# Designing a Minibinder Against an ACT Domain Protein

## The target and its site

The target is an ACT domain-containing protein from Fictibacillus, and the sequence shown may be one domain of it. ACT domains are small folds that often sense small molecules in metabolic regulation.

Target sequence: MATIQTRTQFKFAANDSTVSRILKKIASQQINITAFSLVKDKFNTVFLVVGPSDANNQSDNCMVRRILSAGNIPFYEKNVIQMNFEAGIPGVFSKIYNVLYRKVGIEAIYNGEDNSLYLSVSNITRAMRILQKILS

The site combines strand residues (K11, F12, A13, A14, T45, F75, Y76, E107) with loop residues (N15, D41, K42, F43, N72, I73, P74). It offers exposed aromatic rings, a proline, two lysines and two acids.

The binder is a 69-residue minibinder that uses helix 1, the loop after it, and helix 3.

Starting binder sequence: SEEEEGFRERQELVKIIYEKLKYDDIDVEEAKRLLKMAKEAKDESNDGEQKWELAVAIKFLKGFIEENQ

Co-folded model of the target and the binder:
């Protein structure tokens, strides 16, 4: 059994020292990082979701916006799909990938807290509809 | 349409800038030219993600120029 919802993802590019500084500032504000993915590159690409593991928190998201803006770090927000799974369900990732890759553009898939999976896709409405069908 | 053509042109510019920076296939004079183009493209874009891609390009082009002149 899995649940599905949308979350706010922050996307930004920053070198190692800047990423380190951002993470320290988020921690100093006592904001939980529920999902984090870094694609190592000359100017790393970071995907970040903050707040409670089960829902967006407006105050936490607002603080992250302030941290990134104060650092003059260009960032982009978008809605992503959060799925929560019961532990030990083999093949669920393969099923999700196989139903989606021919139907929507997949930008990123990453894990988060509490056996969650995050999906950044081109058409979130269509992807949500497809995923809700396979969870029923 | 003219909007779709503009969007595609700006996406090509982003691709070119990112590739040149990633593979160190750029000098200061080219970086300055691309910086001017990226700023103009960002101002013209109506797409939030494309604006972000161009903002990233601008930031790294500025950094490259500062380090290499």
């Amino acid at each position: 059994m899995a649940t599905i919802q949308t979350r706010t993802q922050f996307k930004f590019a920053a070198n190692d020292s800047t990423v380190s500084r951002i993470l320290k500032k988020i921690a100093s504000q006592q904001i939980n990082i529920t999902a984090f993915s870094l694609v190592k590159d000359k100017f790393n690409t970071v995907f970040l979701v903050v707040g409670p593991s089960d829902a967006n928190n407006q105050s936490d998201n607002c603080m992250v916006r302030r941290i990134l803006s104060a650092g003059n770090i260009p960032f982009y927000e978008k809605n992503v799909i959060q799925m929560n799974f019961e532990a030990g369900i083999p093949g669920v990732f393969s099923k999700i990938y196989n139903v989606l890759y021919r139907k929507v553009g997949i930008e990123a898939i990453y894990n988060g807290e509490d056996n969650s999976l995050y999906l950044s896709v081109s058409n979130i409405t269509r992807a949500m509809r497809i995923l809700q069908k396979i969870l029923s | 349409s003219e909007e779709e053509e503009g969007f595609r042109e700006r996406q090509e510019l982003v691709k070119i800038i990112y590739e040149k920076l990633k593979y160190d296939d750029i000098d200061v004079e080219e970086a300055k030219r691309l910086l001017k183009m990226a700023k103009e493209a960002k101002d013209e874009s109506n797409d939030g993600e494309q604006k972000w891609e161009l903002a990233v390009a601008i930031k790294f082009l500025k950094g490259f120029i500062e380090e290499n002149q």

Structures and binding changes alike are computed, by a model that scores predicted interfaces; nothing here has been measured. Each mutant is built on the incumbent, the best design so far, and replaces it only if it ranks higher.

## K11, F43 and the aromatic centre

The first mutant carries E49→K. On helix 3 of the binder, E49 forms a salt bridge with target K11 and rests against Y76, though it also sits near the like-charged E107. The mutant is far inferior by the score, and the incumbent stays. The model no longer settles on a placement for K49. A likely reason is charge: lysine would face K11 with repulsion instead of attraction.

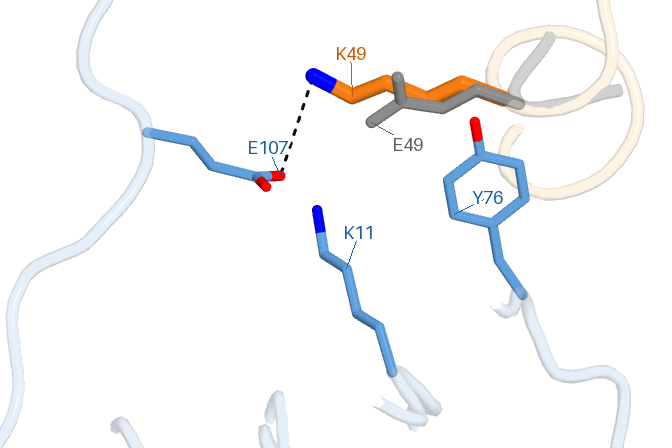
Close-up of E49→K, with the old side chain in gray, the new one in orange and target residues K11, Y76 and E107 in blue. In every panel, a dashed line is a polar contact in that particular model; the discussion ignores those that don't recur across predictions.

The next mutant combines Y18→W/W52→A/F60→Y. Y18 on helix 1 and F60 on helix 3 both lie against F43. W52, on helix 3, covers K11, F12, P74, F75 and Y76, and its side chain hydrogen-bonds to the backbone of P74. This mutant is predicted to bind far worse and is dropped, with no reliable pose. Alanine is too small to replace the broad surface of W52, which probably contributes, but the three substitutions cannot be separated.

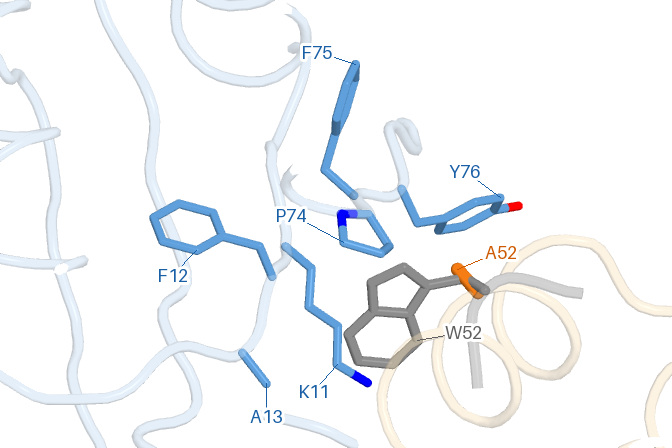
Close-up of W52→A, with target residues K11, F12, A13, P74, F75 and Y76.

Y18→K then tests helix 1 alone, removing the ring that lies on F43. By the score it is level with the incumbent, which is kept. K18 holds no lasting contact, and V56 on helix 3 also loses F43. The Y18–F43 contact therefore seems to add little to the prediction here.

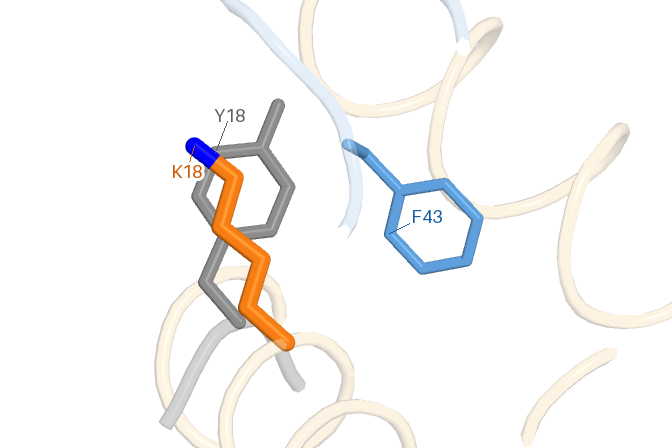
Close-up of Y18→K, with target residue F43.

## The P74 loop and the F43 patch

A55→R/K59→W changes two helix 3 positions that meet P74; K59 also hydrogen-bonds to the backbone of N72. The pair is inferior by the score, so neither substitution is carried forward. Yet both new residues find partners: R55 keeps P74 and bonds to the backbone of F75, while W59 covers I73 and P74. Y18 and V56 both lose F43, and that loss may outweigh the gains.

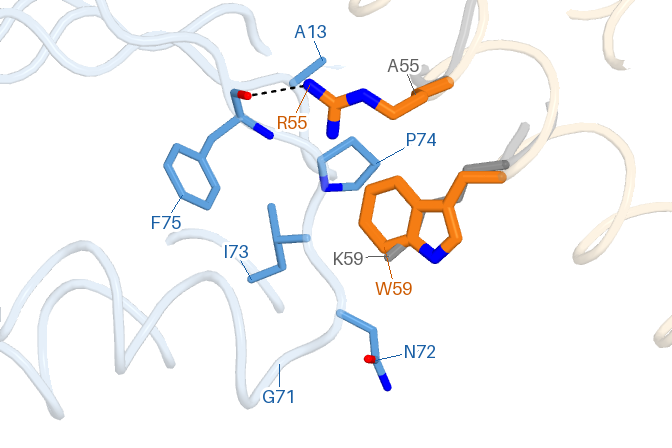
Close-up of K59→W and A55→R, with target residues A13, G71, N72, I73, P74 and F75.

Y18→F keeps the ring that touches F43 but removes its hydroxyl. Its predicted binding is about the same as the incumbent's, which remains in place. F18 makes no steady contact; L21 picks up F43 while V56 lets it go. One hydrophobic contact seems to stand in for another.

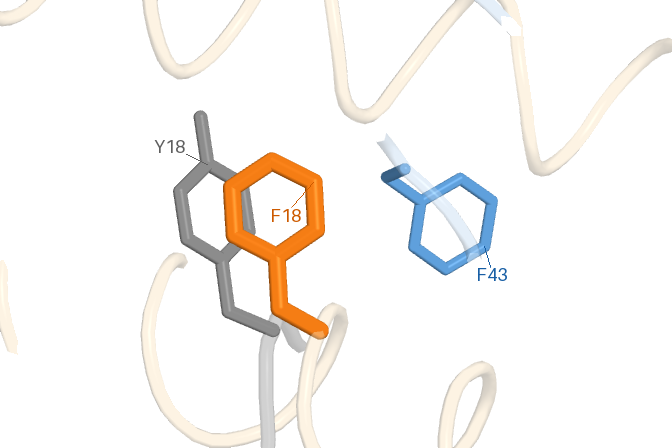
Close-up of Y18→F, with target residue F43.

E49→P/F60→N alters the K11 partner and a phenylalanine that rests on F43. The mutant is far inferior, the incumbent stands, and no pose can be trusted. Proline disrupts helical hydrogen bonding and carries no charge for K11, while asparagine is polar where F43 favors a hydrophobic neighbor; either could be responsible.

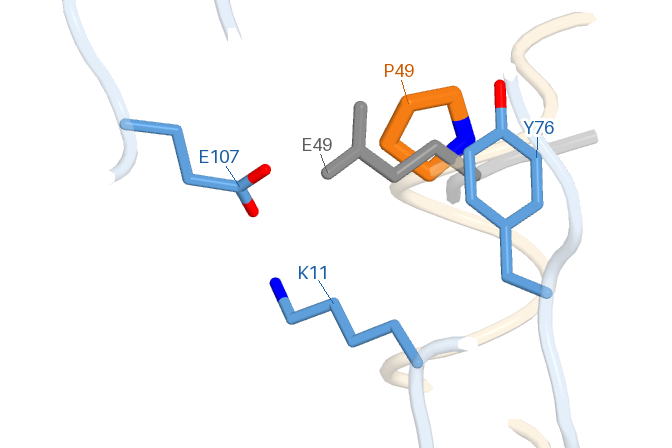
Close-up of E49→P, with target residues K11, Y76 and E107.

## Across helix 3

K22→R/E49→K/K59→F spans both helices. K22, on helix 1, only grazes D41 and K42; E49 pairs with K11; K59 reaches P74 and the backbone of N72. Predicted binding is far worse, and the incumbent is unchanged. The pose is again unreliable. The charge reversal at 49, already harmful alone, is the likeliest cause, which leaves the other two substitutions unjudged.

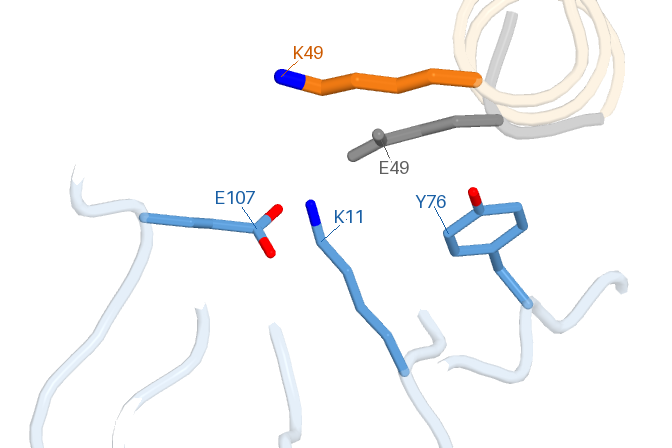
Close-up of E49→K, with target residues K11, Y76 and E107.

In D24→E/K59→R/F60→L, the loop residue D24 begins in a salt bridge with K42, K59 on P74 and the N72 backbone, and F60 on F43. The mutant is inferior by the score and is not adopted. Without a dependable pose, the contacts cannot say which change matters, even though each keeps the general character of the residue it replaces.

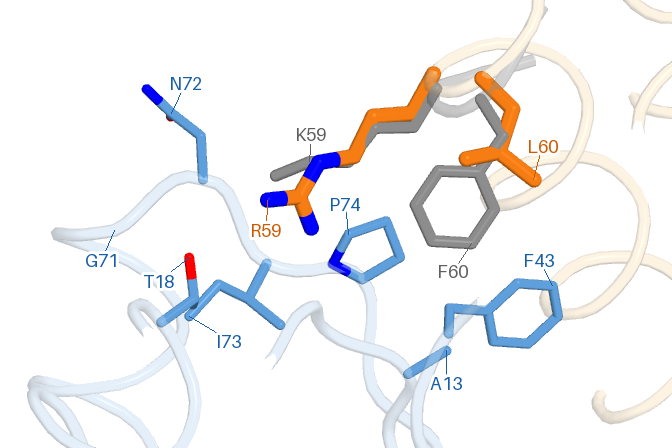
Close-up of K59→R and F60→L, with target residues A13, T18, F43, G71, N72, I73 and P74.

W52→L/V56→G trims two hydrophobic residues: W52 over the K11–Y76 surface, and V56 against A13 and F43. The result is predicted to bind far worse, and the incumbent holds. No firm pose emerges. Both substitutions remove hydrophobic surface, and leucine also lacks an aromatic ring, so the loss is plausible but shared.

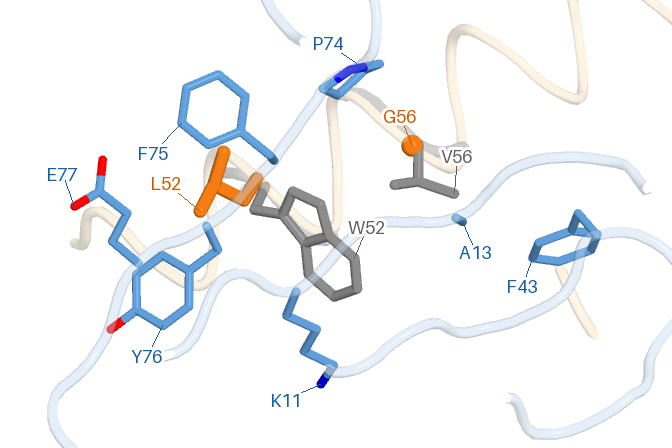
Close-up of W52→L and V56→G laid onto the incumbent's pose, with target residues K11, A13, F43, P74, F75, Y76 and E77.

W52→Y/A55→R changes the same broad aromatic contact together with the small residue on P74. This mutant is superior by the score and becomes the incumbent, so Y52 and R55 are carried forward. Y52 still covers K11, F12, P74, F75 and Y76, but now hydrogen-bonds to the backbone of A13. R55 stays on P74 and bonds to the backbone of F75, and V56 gains P74. Tyrosine probably suits the site by keeping an aromatic ring with a polar end, though the gain belongs to the pair.

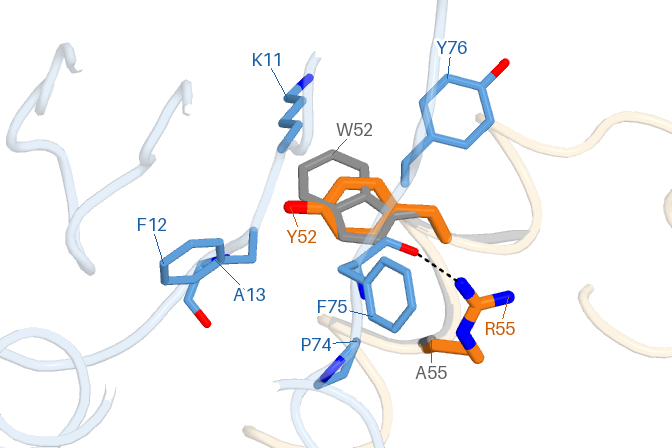
Close-up of W52→Y and A55→R, with target residues K11, F12, A13, P74, F75 and Y76.

## The K42 side and the helix 3 core

K22→D/Y52→M/F60→V starts from K22 in a salt bridge with D41, Y52 over the aromatic centre, and F60 on F43. The mutant is far inferior and is discarded, its pose unresolved. Aspartate would repel D41, and the other two substitutions each remove a ring, so several causes are possible.

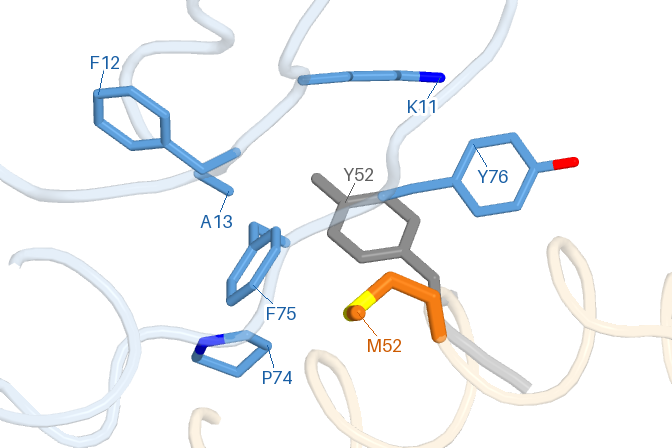
Close-up of Y52→M laid onto the incumbent's pose, with target residues K11, F12, A13, P74, F75 and Y76.

L21→R/D24→N works around K42: the backbone of L21 hydrogen-bonds to it, and D24 forms a salt bridge with it. Predicted binding falls far below the incumbent's, which is retained. No pose is convincing. Asparagine gives up the negative charge that pairs with K42, a plausible cause, but arginine at 21 changes at the same time.

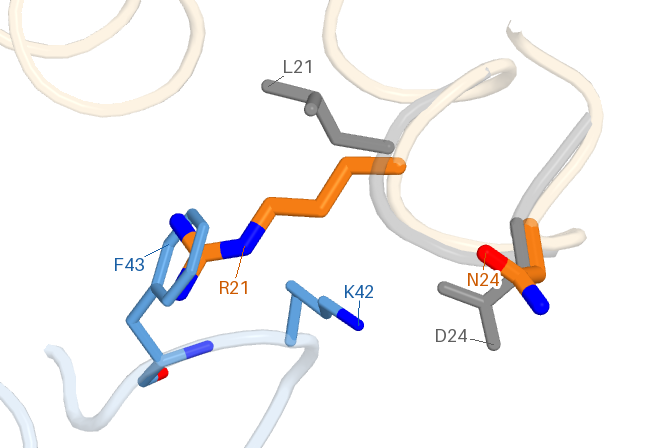
Close-up of L21→R and D24→N laid onto the incumbent's pose, with target residues K42 and F43.

E49→V/Y52→G/F60→V removes the K11 salt bridge, the ring over the aromatic centre and the ring on F43. It is far inferior by the score, so the incumbent carries on. The model finds no stable arrangement. Losing a charge and two aromatic side chains together fits that outcome without ranking their importance.

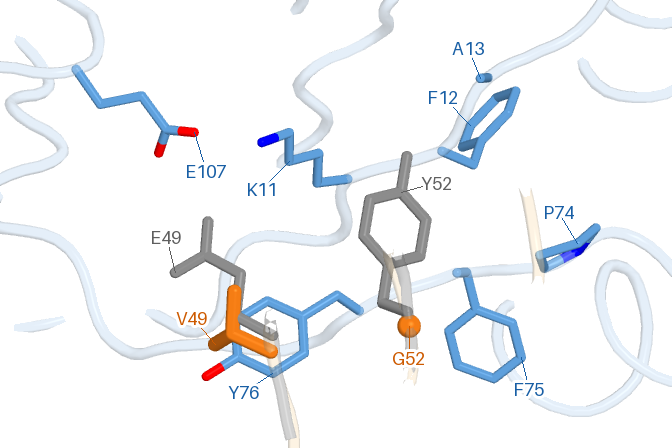
Close-up of Y52→G and E49→V laid onto the incumbent's pose, with target residues K11, F12, A13, P74, F75, Y76 and E107.

L21→M/E49→M/V56→P affects the backbone bond to K42, the salt bridge to K11, and the valine on A13 and P74. The mutant is predicted to bind far worse and goes no further, again without a usable pose. Proline within helix 3 and an uncharged residue facing K11 are both credible reasons.

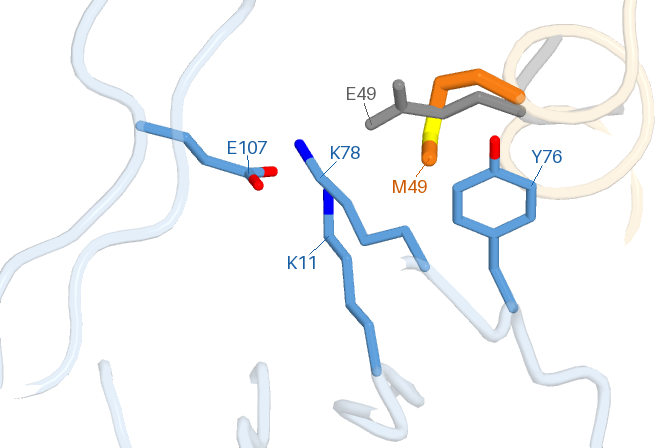
Close-up of E49→M laid onto the incumbent's pose, with target residues K11, Y76, K78 and E107.

## Helix 1, D41 and the P74 flank

E19→K/L21→R/K59→W joins an E19 without steady contacts, L21 with its backbone bond to K42, and K59 on P74 and the N72 backbone. By the score this mutant is superior, and all three substitutions enter the new incumbent. R21 forms a salt bridge with D41 and lies along K42 and F43; W59 covers A14, F43 and P74; K19 still touches nothing steadily. E49 loses its salt bridge to K11, and Y52 and R55 lose their backbone bonds. The new charge pairing and wider aromatic contact may compensate, but the gain is shared.

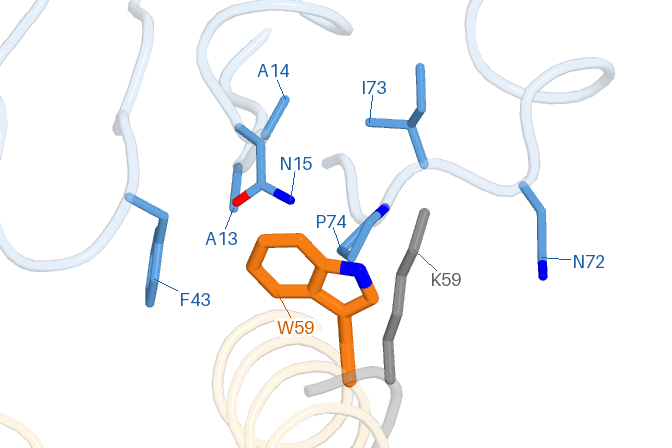
Close-up of K59→W, with target residues A13, A14, N15, F43, N72, I73 and P74.

Y18→K returns on this new background, where Y18 merely brushes D41. Now it is predicted to bind better than the incumbent and takes its place, carrying K18 forward. K18 itself makes no steady contact. Elsewhere, E53 gains a salt bridge with K11 while R21 loses its own with D41. The E53–K11 pairing may help, but contacts at position 18 do not explain the gain.

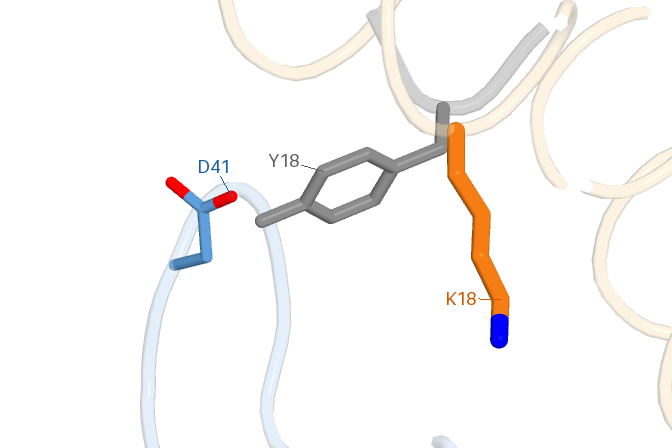
Close-up of Y18→K, with target residue D41.

R21→F/G48→V/W59→L replaces R21 on K42 and F43, G48 at the fringe of Y76, and W59 over A14, N15, F43 and P74. The mutant is far inferior, and the incumbent remains. F21 finds no steady contact, V48 rests on Y76, and L59 keeps only F43 and P74. Salt bridges from D24 to K42 and from E53 to K11 disappear, although E67 gains one with K42. The lost charge pairs and narrower contact at 59 likely outweigh the additions.

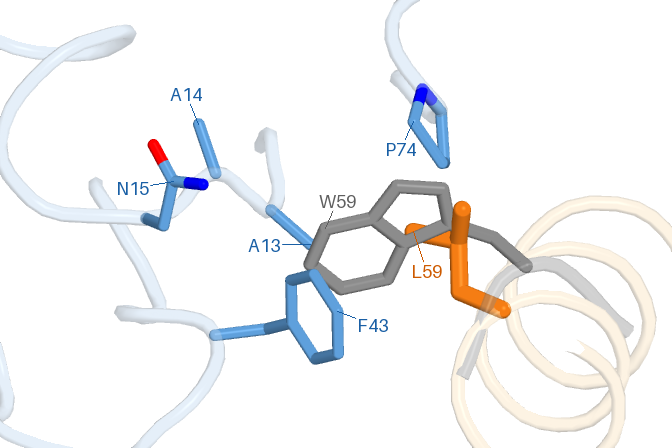
Close-up of W59→L, with target residues A13, A14, N15, F43 and P74.

The best design overall is therefore the Y18→K mutant built on the two earlier improvements. It is far superior to the starting design by the score, and its modelled interface is confident.

Final binder sequence: SEEEEGFRERQELVKIIKKKRKYDDIDVEEAKRLLKMAKEAKDESNDGEQKYELRVAIWFLKGFIEENQ

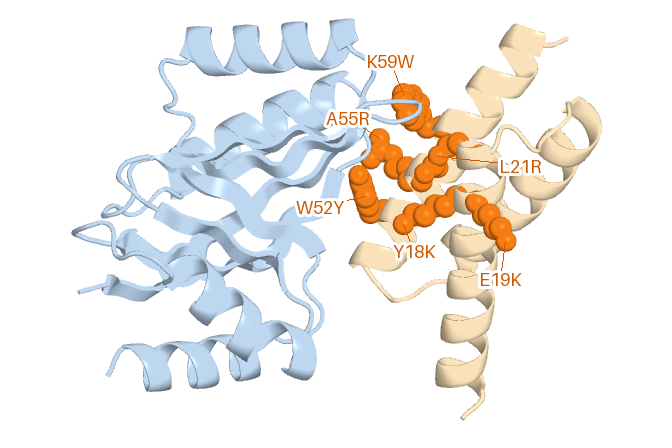
The whole final complex, with the target in pale blue, the binder in pale orange and the side chains that differ from the start as orange spheres.

## What this target wants from a binder

The predictions favor a broad aromatic residue at 52, over K11, F12, P74, F75 and Y76. Tyrosine appears in the best design, and every non-aromatic replacement tried there sits in a far inferior mutant, though always alongside other changes. Tryptophan at 59 depends on context: it is in a losing pair early on and a winning combination later, where it reaches A14 and F43 as well as P74.

Acidic side chains suit the lysines. Keep glutamate at 49, since lysine fails there even alone; its salt bridge to K11 can lapse, however, and E53 supplies one in the final design. Keep aspartate at 24 for K42, with less certainty, because its replacements were never tested alone. Arginine at 21 can lie along K42 and F43, and arginine at 55 can hold P74 and reach nearby backbone, but neither has been isolated.

Phenylalanine at 60 and valine at 56 remain the cautious choices beside F43, as every mutant changing them ranks lower, always in combination. Position 18 is more forgiving: lysine is neutral at first and favorable later. Above all, the predictions advise against positive charge at 49, proline within helix 3, and shrinking the aromatic surface at 52.